Target, a DUF971 domain-containing protein from a Dehalococcoidia bacterium: MPHDNTISAIALNDGAVTITWADDTVSTLSAQYLRVNCACAECVEEWTNRKLLDPATVPTNLQAEDYLMVGKYAVQFLWSDGHYTGIYPFDMLRSLVDRQAASG

Starting design, an 81-residue minibinder: QIFNLKNSGSVFEEMLKLMRRESPEAGERFEEIVKKNGGLITEEDFVKIYREEIGPDAERYARFHAKVLEKLIEKAEAAAQ

Predicted structure:
């Protein structure tokens, strides 16, 4: 199992987040997809996993406006709708990339 | 780079809450600066606070949190219209 989903670079583009992994592979996720999948306490009920965020409220033109690497294990984004409380572990980002690829 | 929190008490409290989660001392320094300077704080003030309380990543943390503050002010101004 990968114990090293280290991210070497993040680029913010028109409605997308581009991830360069430590092995130089590149993944692209839409900002809307990432935002809809936010797992913070404002978006998901911790004890029940009930989704508190209504996906319909996320703008189709959502942008990631900035990011912060949190420790050596996660990324925090500032979204254009003003949401900032979401922290995405690197393993979670890999999982989201895999899910996007499986559906498409 | 100068943020005005005068008459934006809810923005001040939200930002104070965020900074206290990073460090209680950072929250205290933020509160002190804003009150001493009549509701004003600069991005450079954030860098100084985080350099003292967090260390070498201070500029990245300061930049990110200054942008959060900018968004909070924008939301408060829009709601007042």
């Amino acid at each position: 199992m990968p114990h090293d989903n280290t991210i070497s670079a993040i680029a913010l583009n028109d409605g997308a987040v581009t991830i360069t992994w430590a092995d130089d592979t590149v993944s692209t996720l839409s900002a809307q997809y990432l935002r809809v999948n936010c797992a913070c306490a404002e978006c998901v009920e911790e004890w029940t996993n009930r989704k508190l965020l209504d996906p319909a409220t996320v703008p189709t033109n959502l942008q990631a406006e900035d990011y912060l690497m949190v420790g050596k294990y996660a990324v925090q984004f500032l979204w254009s709708d003003g949401h900032y409380t979401g922290i995405y572990p690197f393993d979670m980002l890999r999982s989201l990339v895999d899910r996007q690829a499986a559906s498409g | 780079q100068i943020f005005n929190l005068k008459n934006s008490g809810s923005v001040f409290e939200e930002m104070l809450k965020l900074m206290r989660r990073e460090s209680p001392e950072a929250g205290e320094r933020f509160e002190e600066i804003v009150k001493k300077n009549g509701g004003l704080i600069t991005e450079e003030d954030f860098v100084k606070i985080y350099r003292e309380e967090i260390g070498p990543d201070a500029e990245r943390y300061a930049r990110f949190h200054a942008k959060v503050l900018e968004k909070l002010i924008e939301k408060a101004e829009a709601a007042a219209q």

The site comprised target strand residues E65 to L68 and Q76 to L78, with loop residues S80, D81, G82 and Y84. It combined a largely nonpolar patch with several acidic side chains. Binding was never measured; every structure and effect described here came from prediction.

The binder initially approached mainly through helix 4. Its Y61 lay against target L68, F64 reached across the strands, and V68 met target Y84. Binder K67 and K71 formed salt bridges with target D66 and E65, respectively. From helix 1, E14 and L18 also contacted target Y84.

## Candidate 1: F64D

The predicted verdict on F64D was a loss. Binder F64, in helix 4, had packed against target D66, Y67, L68, Q76, F77 and L78; with aspartate, the model could not place the binder reliably. Removing a broad nonpolar ring and putting a negative charge near target D66 probably both hurt. F64 was retained.

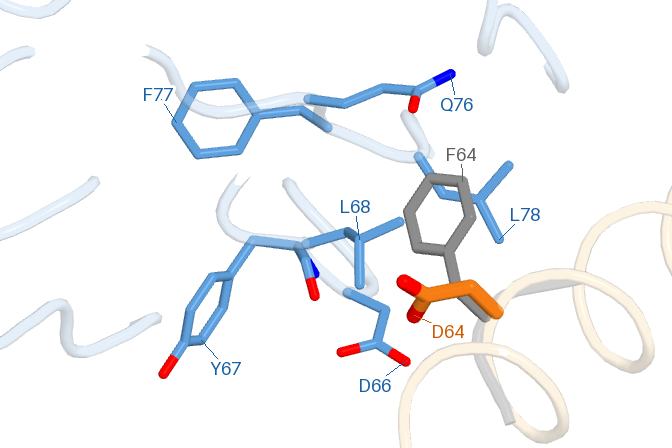
F64D overlaid on the earlier pose, with the old side chain gray, the new one orange, and target D66, Y67, L68, Q76, F77 and L78 blue. Dashes in these pictures mark polar contacts in a single prediction; the text counts only contacts that most of the models share.

## Candidate 2: N4R+H65Y

Following N4R+H65Y, predicted affinity increased over that of the starting design. Binder position 4, in strand 1, had no lasting contact with the target as either residue. In helix 4, H65 had also lacked one, but Y65 hydrogen-bonded to target Q76. The longer reach of tyrosine offered a plausible explanation, although this comparison could not separate the replacements. Both entered the running best.

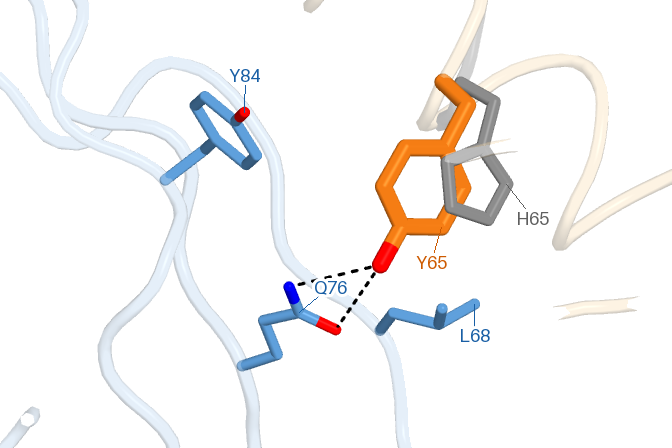
H65Y with target L68, Q76 and Y84.

## Candidate 3: Y61E

The computed outcome of Y61E for engagement of the target was an improvement. This helix 4 residue packed against target L68 both before and after. Glutamate can lay its methylene groups against a leucine while leaving its charge in water, which may have suited this position better than a ring, but the contacts alone did not explain the gain. E61 was carried forward.

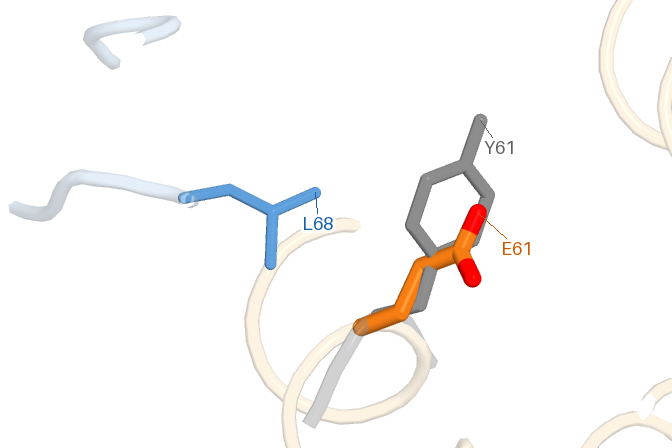
Y61E beside target L68.

## Candidate 4: K67I

Were the binder to take on K67I, the model indicated, binding would weaken. Binder K67, in helix 4, had both packed against target D66 and formed a salt bridge with it. Isoleucine kept the packing and reached target L78, but carried no charge. The added nonpolar contact apparently did not repay the loss of a positive group beside an acidic surface, and K67 stayed.

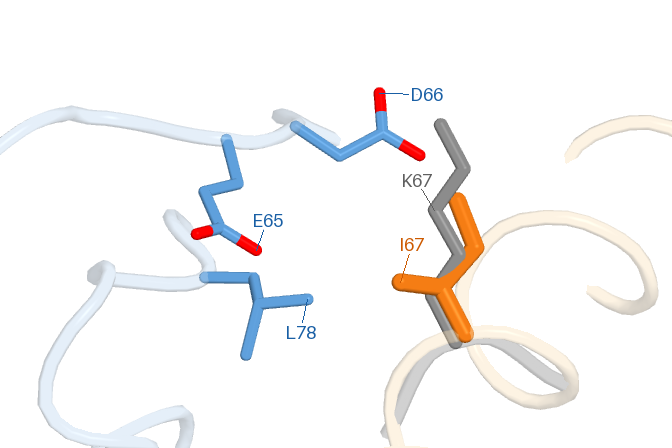
K67I with target E65, D66 and L78.

## Candidate 5: V68I

With V68I, the binder was expected to hold the target less tightly. In the running best, V68 of helix 4 lay against target L78 and Y84. Isoleucine kept only the Y84 contact, and the hydrogen bond from binder Y65 to target Q76 also disappeared. One extra methylene may have been enough to disturb a close fit, so valine was kept.

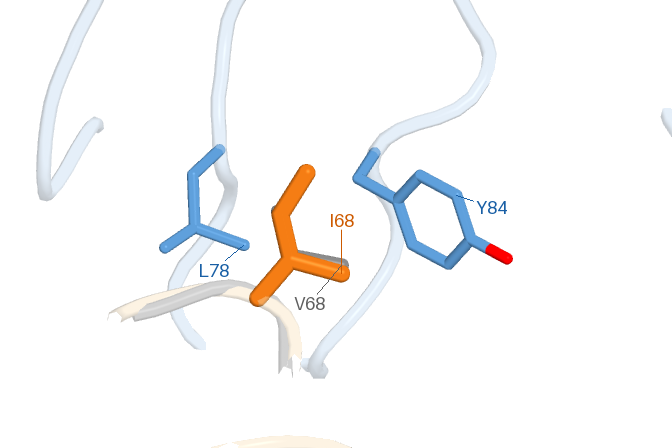
V68I with target L78 and Y84.

## Candidate 6: L40V

For L40V, the predicted verdict was a gain. Neither residue at this position in binder strand 2 made a persistent target contact, so the interface offered no explanation. Valine generally favors strands and might have helped the binder's own fold. V40 joined the running best.

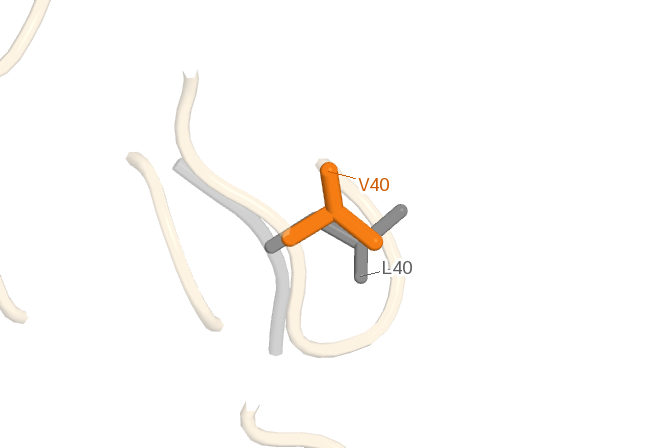
L40V, with no target residue near enough to be drawn.

## Candidate 7: E61F

Modelled affinity following E61F fell far below that of the running best. Phenylalanine packed against target L68, as glutamate had, but a hydrogen bond from binder K75 to the backbone of target D81 was lost farther along helix 4. Both aromatic residues tried at position 61 had now fared worse than glutamate, suggesting that a rigid ring seated the helix less well or that the charge itself helped. E61 remained.

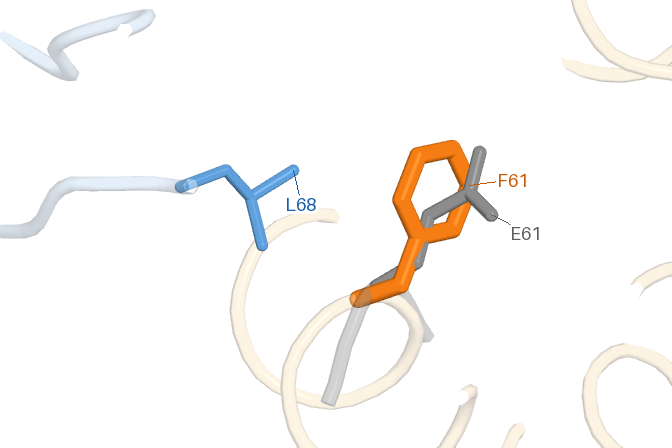
E61F beside target L68.

## Candidate 8: S8A+S23N

The predicted outcome of S8A+S23N was a large loss. Both positions lay in binder loops and had no consistent target contact before or after. Serine can stabilize turns and helix ends, so an effect on the fold was possible, but the contacts neither explained the loss nor assigned it to one replacement. Both serines were kept.

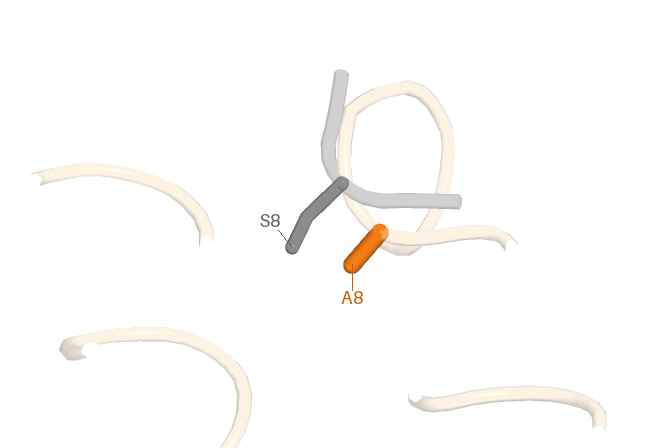
S8A, with no target residue within drawing range.

## Candidate 9: G9P+E22R+T42S+K48R

If the binder took on G9P+E22R+T42S+K48R, the expected result was an improvement in binding. Positions 9 and 22 lay in helix 1, position 42 in strand 2 and position 48 in helix 3, and none engaged the target steadily in either form. Proline might have stiffened the start of its helix, and E22R made the binder more positive toward an acidic site. These remained conjectures, since no replacement was tested alone. All four were carried forward.

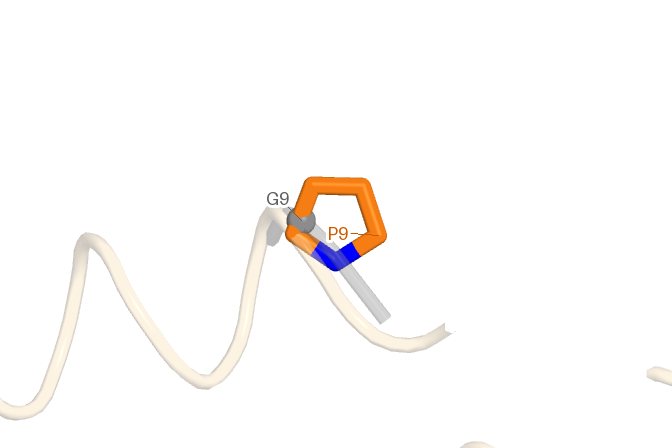
G9P, with no target residue close enough to appear.

## Candidate 10: K67I

Following K67I, now made on the updated running best, the binder was predicted to bind much less tightly. Isoleucine again gave up the salt bridge with target D66 and gained packing on target L78. This time, binder K71 also lost its contact with target G82, and K75 its hydrogen bond to the target D81 backbone. The disturbance seemed to spread along helix 4, and lysine was again retained.

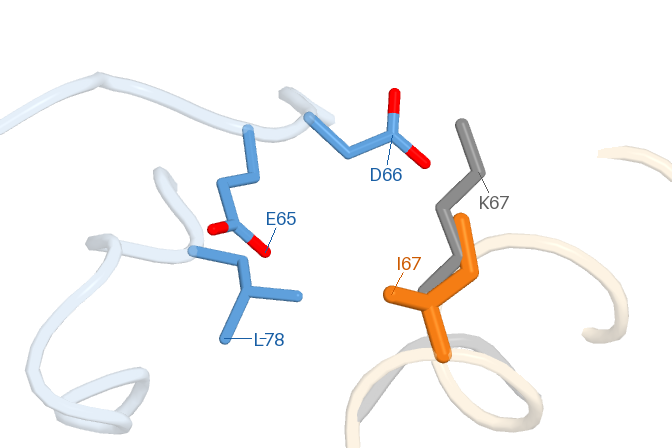
K67I in the updated design, with target E65, D66 and L78.

## Candidate 11: D57E

The computed verdict on D57E was neutral. The replacement lengthened a helix 4 side chain while preserving its charge, and neither form made a stable target contact. The running best kept D57.

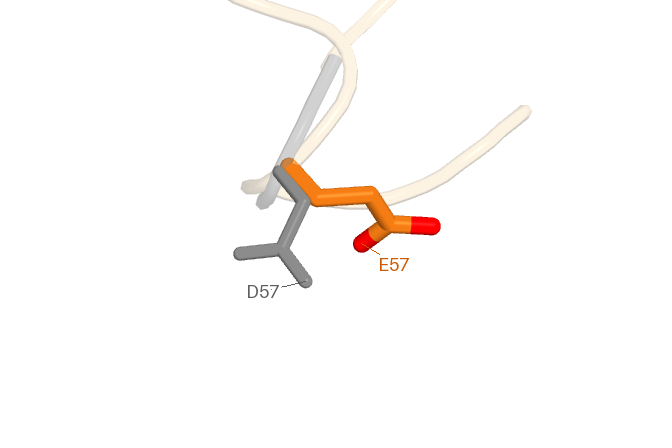
D57E, with no target residue near enough to be shown.

## Candidate 12: Y65Q

Predicted affinity following Y65Q decreased relative to the running best. Binder Y65 had hydrogen-bonded to target Q76 and, in this design, also packed against target Y84. Glutamine maintained neither interaction, and binder E14 lost its packing on Y84 as well. Tyrosine, which was retained, apparently supplied a combination of reach and aromatic surface that neither glutamine nor the original histidine matched.

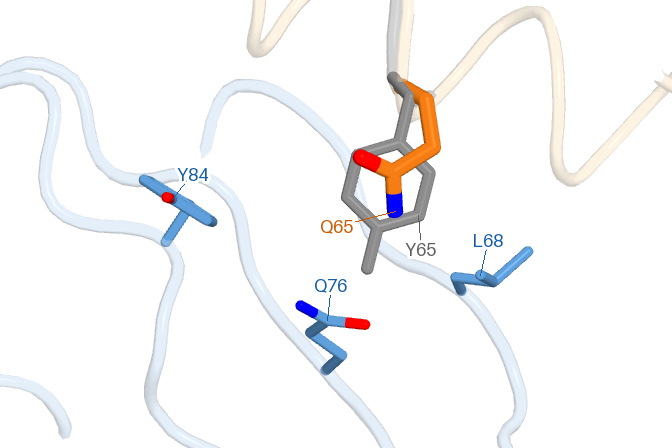
Y65Q with target L68, Q76 and Y84.

## Candidate 13: R60Q+K67Q+K71M+K75N

The modelled outcome of R60Q+K67Q+K71M+K75N was a loss. Together these replacements removed four positive charges from helix 4. Binder R60 had formed a salt bridge with target D66 and a hydrogen bond to the target Y67 backbone; Q60 merely packed against target L68. Binder Q67 still packed on D66, but with a hydrogen bond in place of the salt bridge.

Binder M71 lay against target L78 and S80, giving up the lysine's salt bridge with target E65 and its contact with G82. Binder N75 only grazed target D81 and G82, without the earlier backbone hydrogen bond. Neutral contacts seemed a poor substitute for charge pairing here, although no single replacement could be blamed. None was adopted.

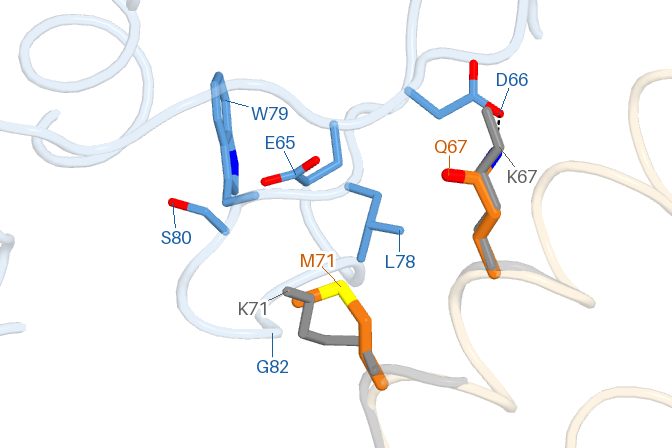
K71M and K67Q with target E65, D66, L78, W79, S80 and G82.

## Candidate 14: K67R

Were the binder to adopt K67R, predicted binding would be essentially unchanged. Arginine only brushed target D66 and L78, and did not reproduce the lysine's salt bridge. Set beside the isoleucine results, this suggested that a flexible, positive side chain near the acidic residues mattered more than that particular bridge. K67 stayed in the running best.

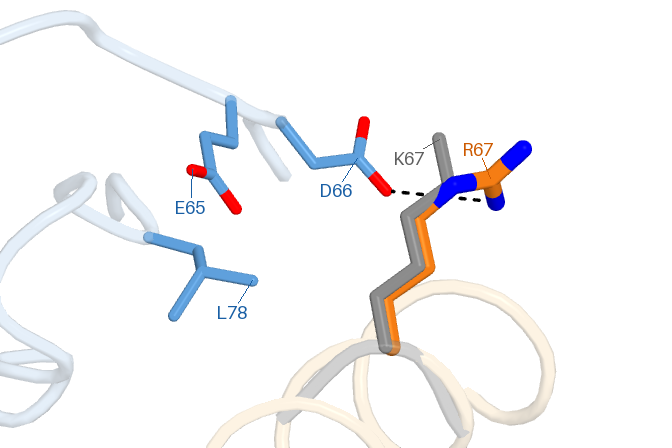
K67R with target E65, D66 and L78.

## Candidate 15: R60Q+F64I+V68T+L72I

With R60Q+F64I+V68T+L72I, the binder was expected to bind far less tightly, and no dependable arrangement of the complex emerged. These helix 4 replacements removed the charge facing target D66, took the aromatic ring off the strands, put a hydroxyl where valine had met target L78 and Y84, and changed the branching of a leucine that packed on Y84. The result echoed F64D, but any of the four could have contributed. All were discarded.

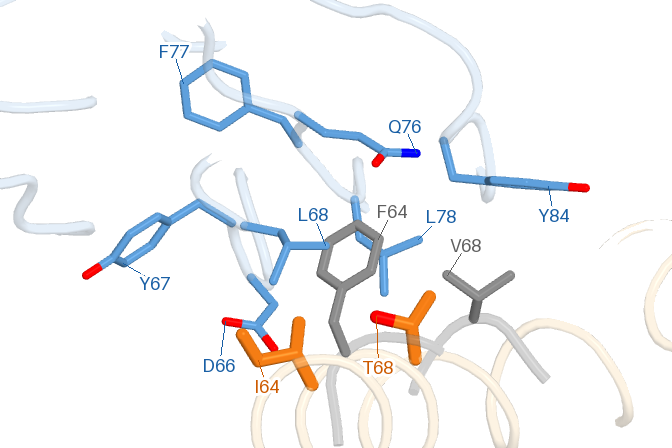
F64I and V68T overlaid on the earlier pose, with target D66, Y67, L68, Q76, F77, L78 and Y84.

## Candidate 16: L18I

For L18I, the predicted verdict was no appreciable change. Both isomers packed against target Y84 from binder helix 1, so this contact appeared tolerant of a different branch point at the same size. L18 was kept.

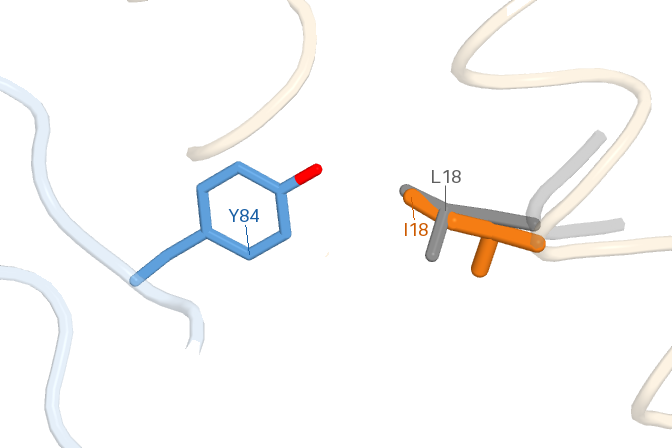
L18I beside target Y84.

## Candidate 17: L18W+R60W

Following L18W+R60W, computed affinity decreased from that of the running best. Binder W18 kept the packing on target Y84, added a hydrogen bond to it and reached target T85. Binder W60 preserved the hydrogen bond to the target Y67 backbone and packed against target Y67, L68 and M69, but lost the salt bridge with D66. The lost charge or the added bulk may have outweighed the wider contact; the pairing left this unresolved. Neither replacement was kept.

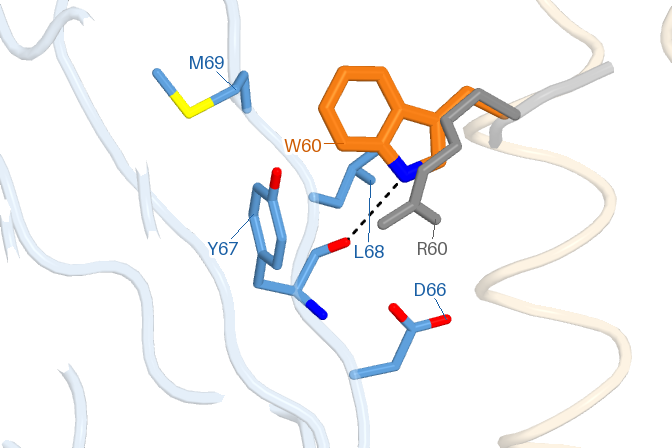
R60W with target D66, Y67, L68 and M69.

## The resulting design

The best design overall was candidate 9, which carried N4R+G9P+E22R+L40V+T42S+K48R+Y61E+H65Y. It was predicted to bind far better than the starting design, with a confidently modelled interface.

Final sequence: QIFRLKNSPSVFEEMLKLMRRRSPEAGERFEEIVKKNGGVISEEDFVRIYREEIGPDAEREARFYAKVLEKLIEKAEAAAQ

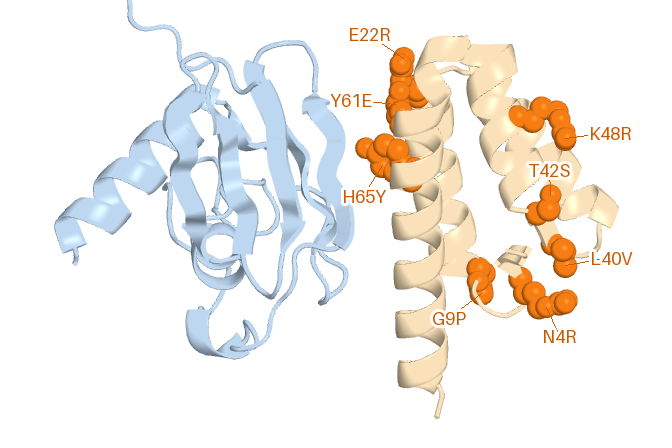
The whole final complex, with the target pale blue, the binder pale orange, and side chains differing from the start as orange spheres.

The predictions favored a helix with a closely fitted nonpolar center. Binder F64 covered the target strands, and the small V68 fitted against target L78 and Y84. Binder Y65 offered a hydrogen bond to target Q76 and joined E14, L18 and L72 around target Y84. At binder position 61, beside target L68, glutamate was preferred to an aromatic ring.

Around this center, the predictions favored long, positive side chains: binder R60 and K67 at target D66, K71 at target E65, and K75 at the target D81 backbone. Arginine was tolerated at binder position 67, as was isoleucine at 18. The changes to avoid were an acid at 64, extra bulk at 68, loss of the tyrosine at 65, and trading the positive charges for neutral packing. Replacements away from the interface also shifted predicted binding in both directions, so even the binder's loop serines could not be assumed free to change.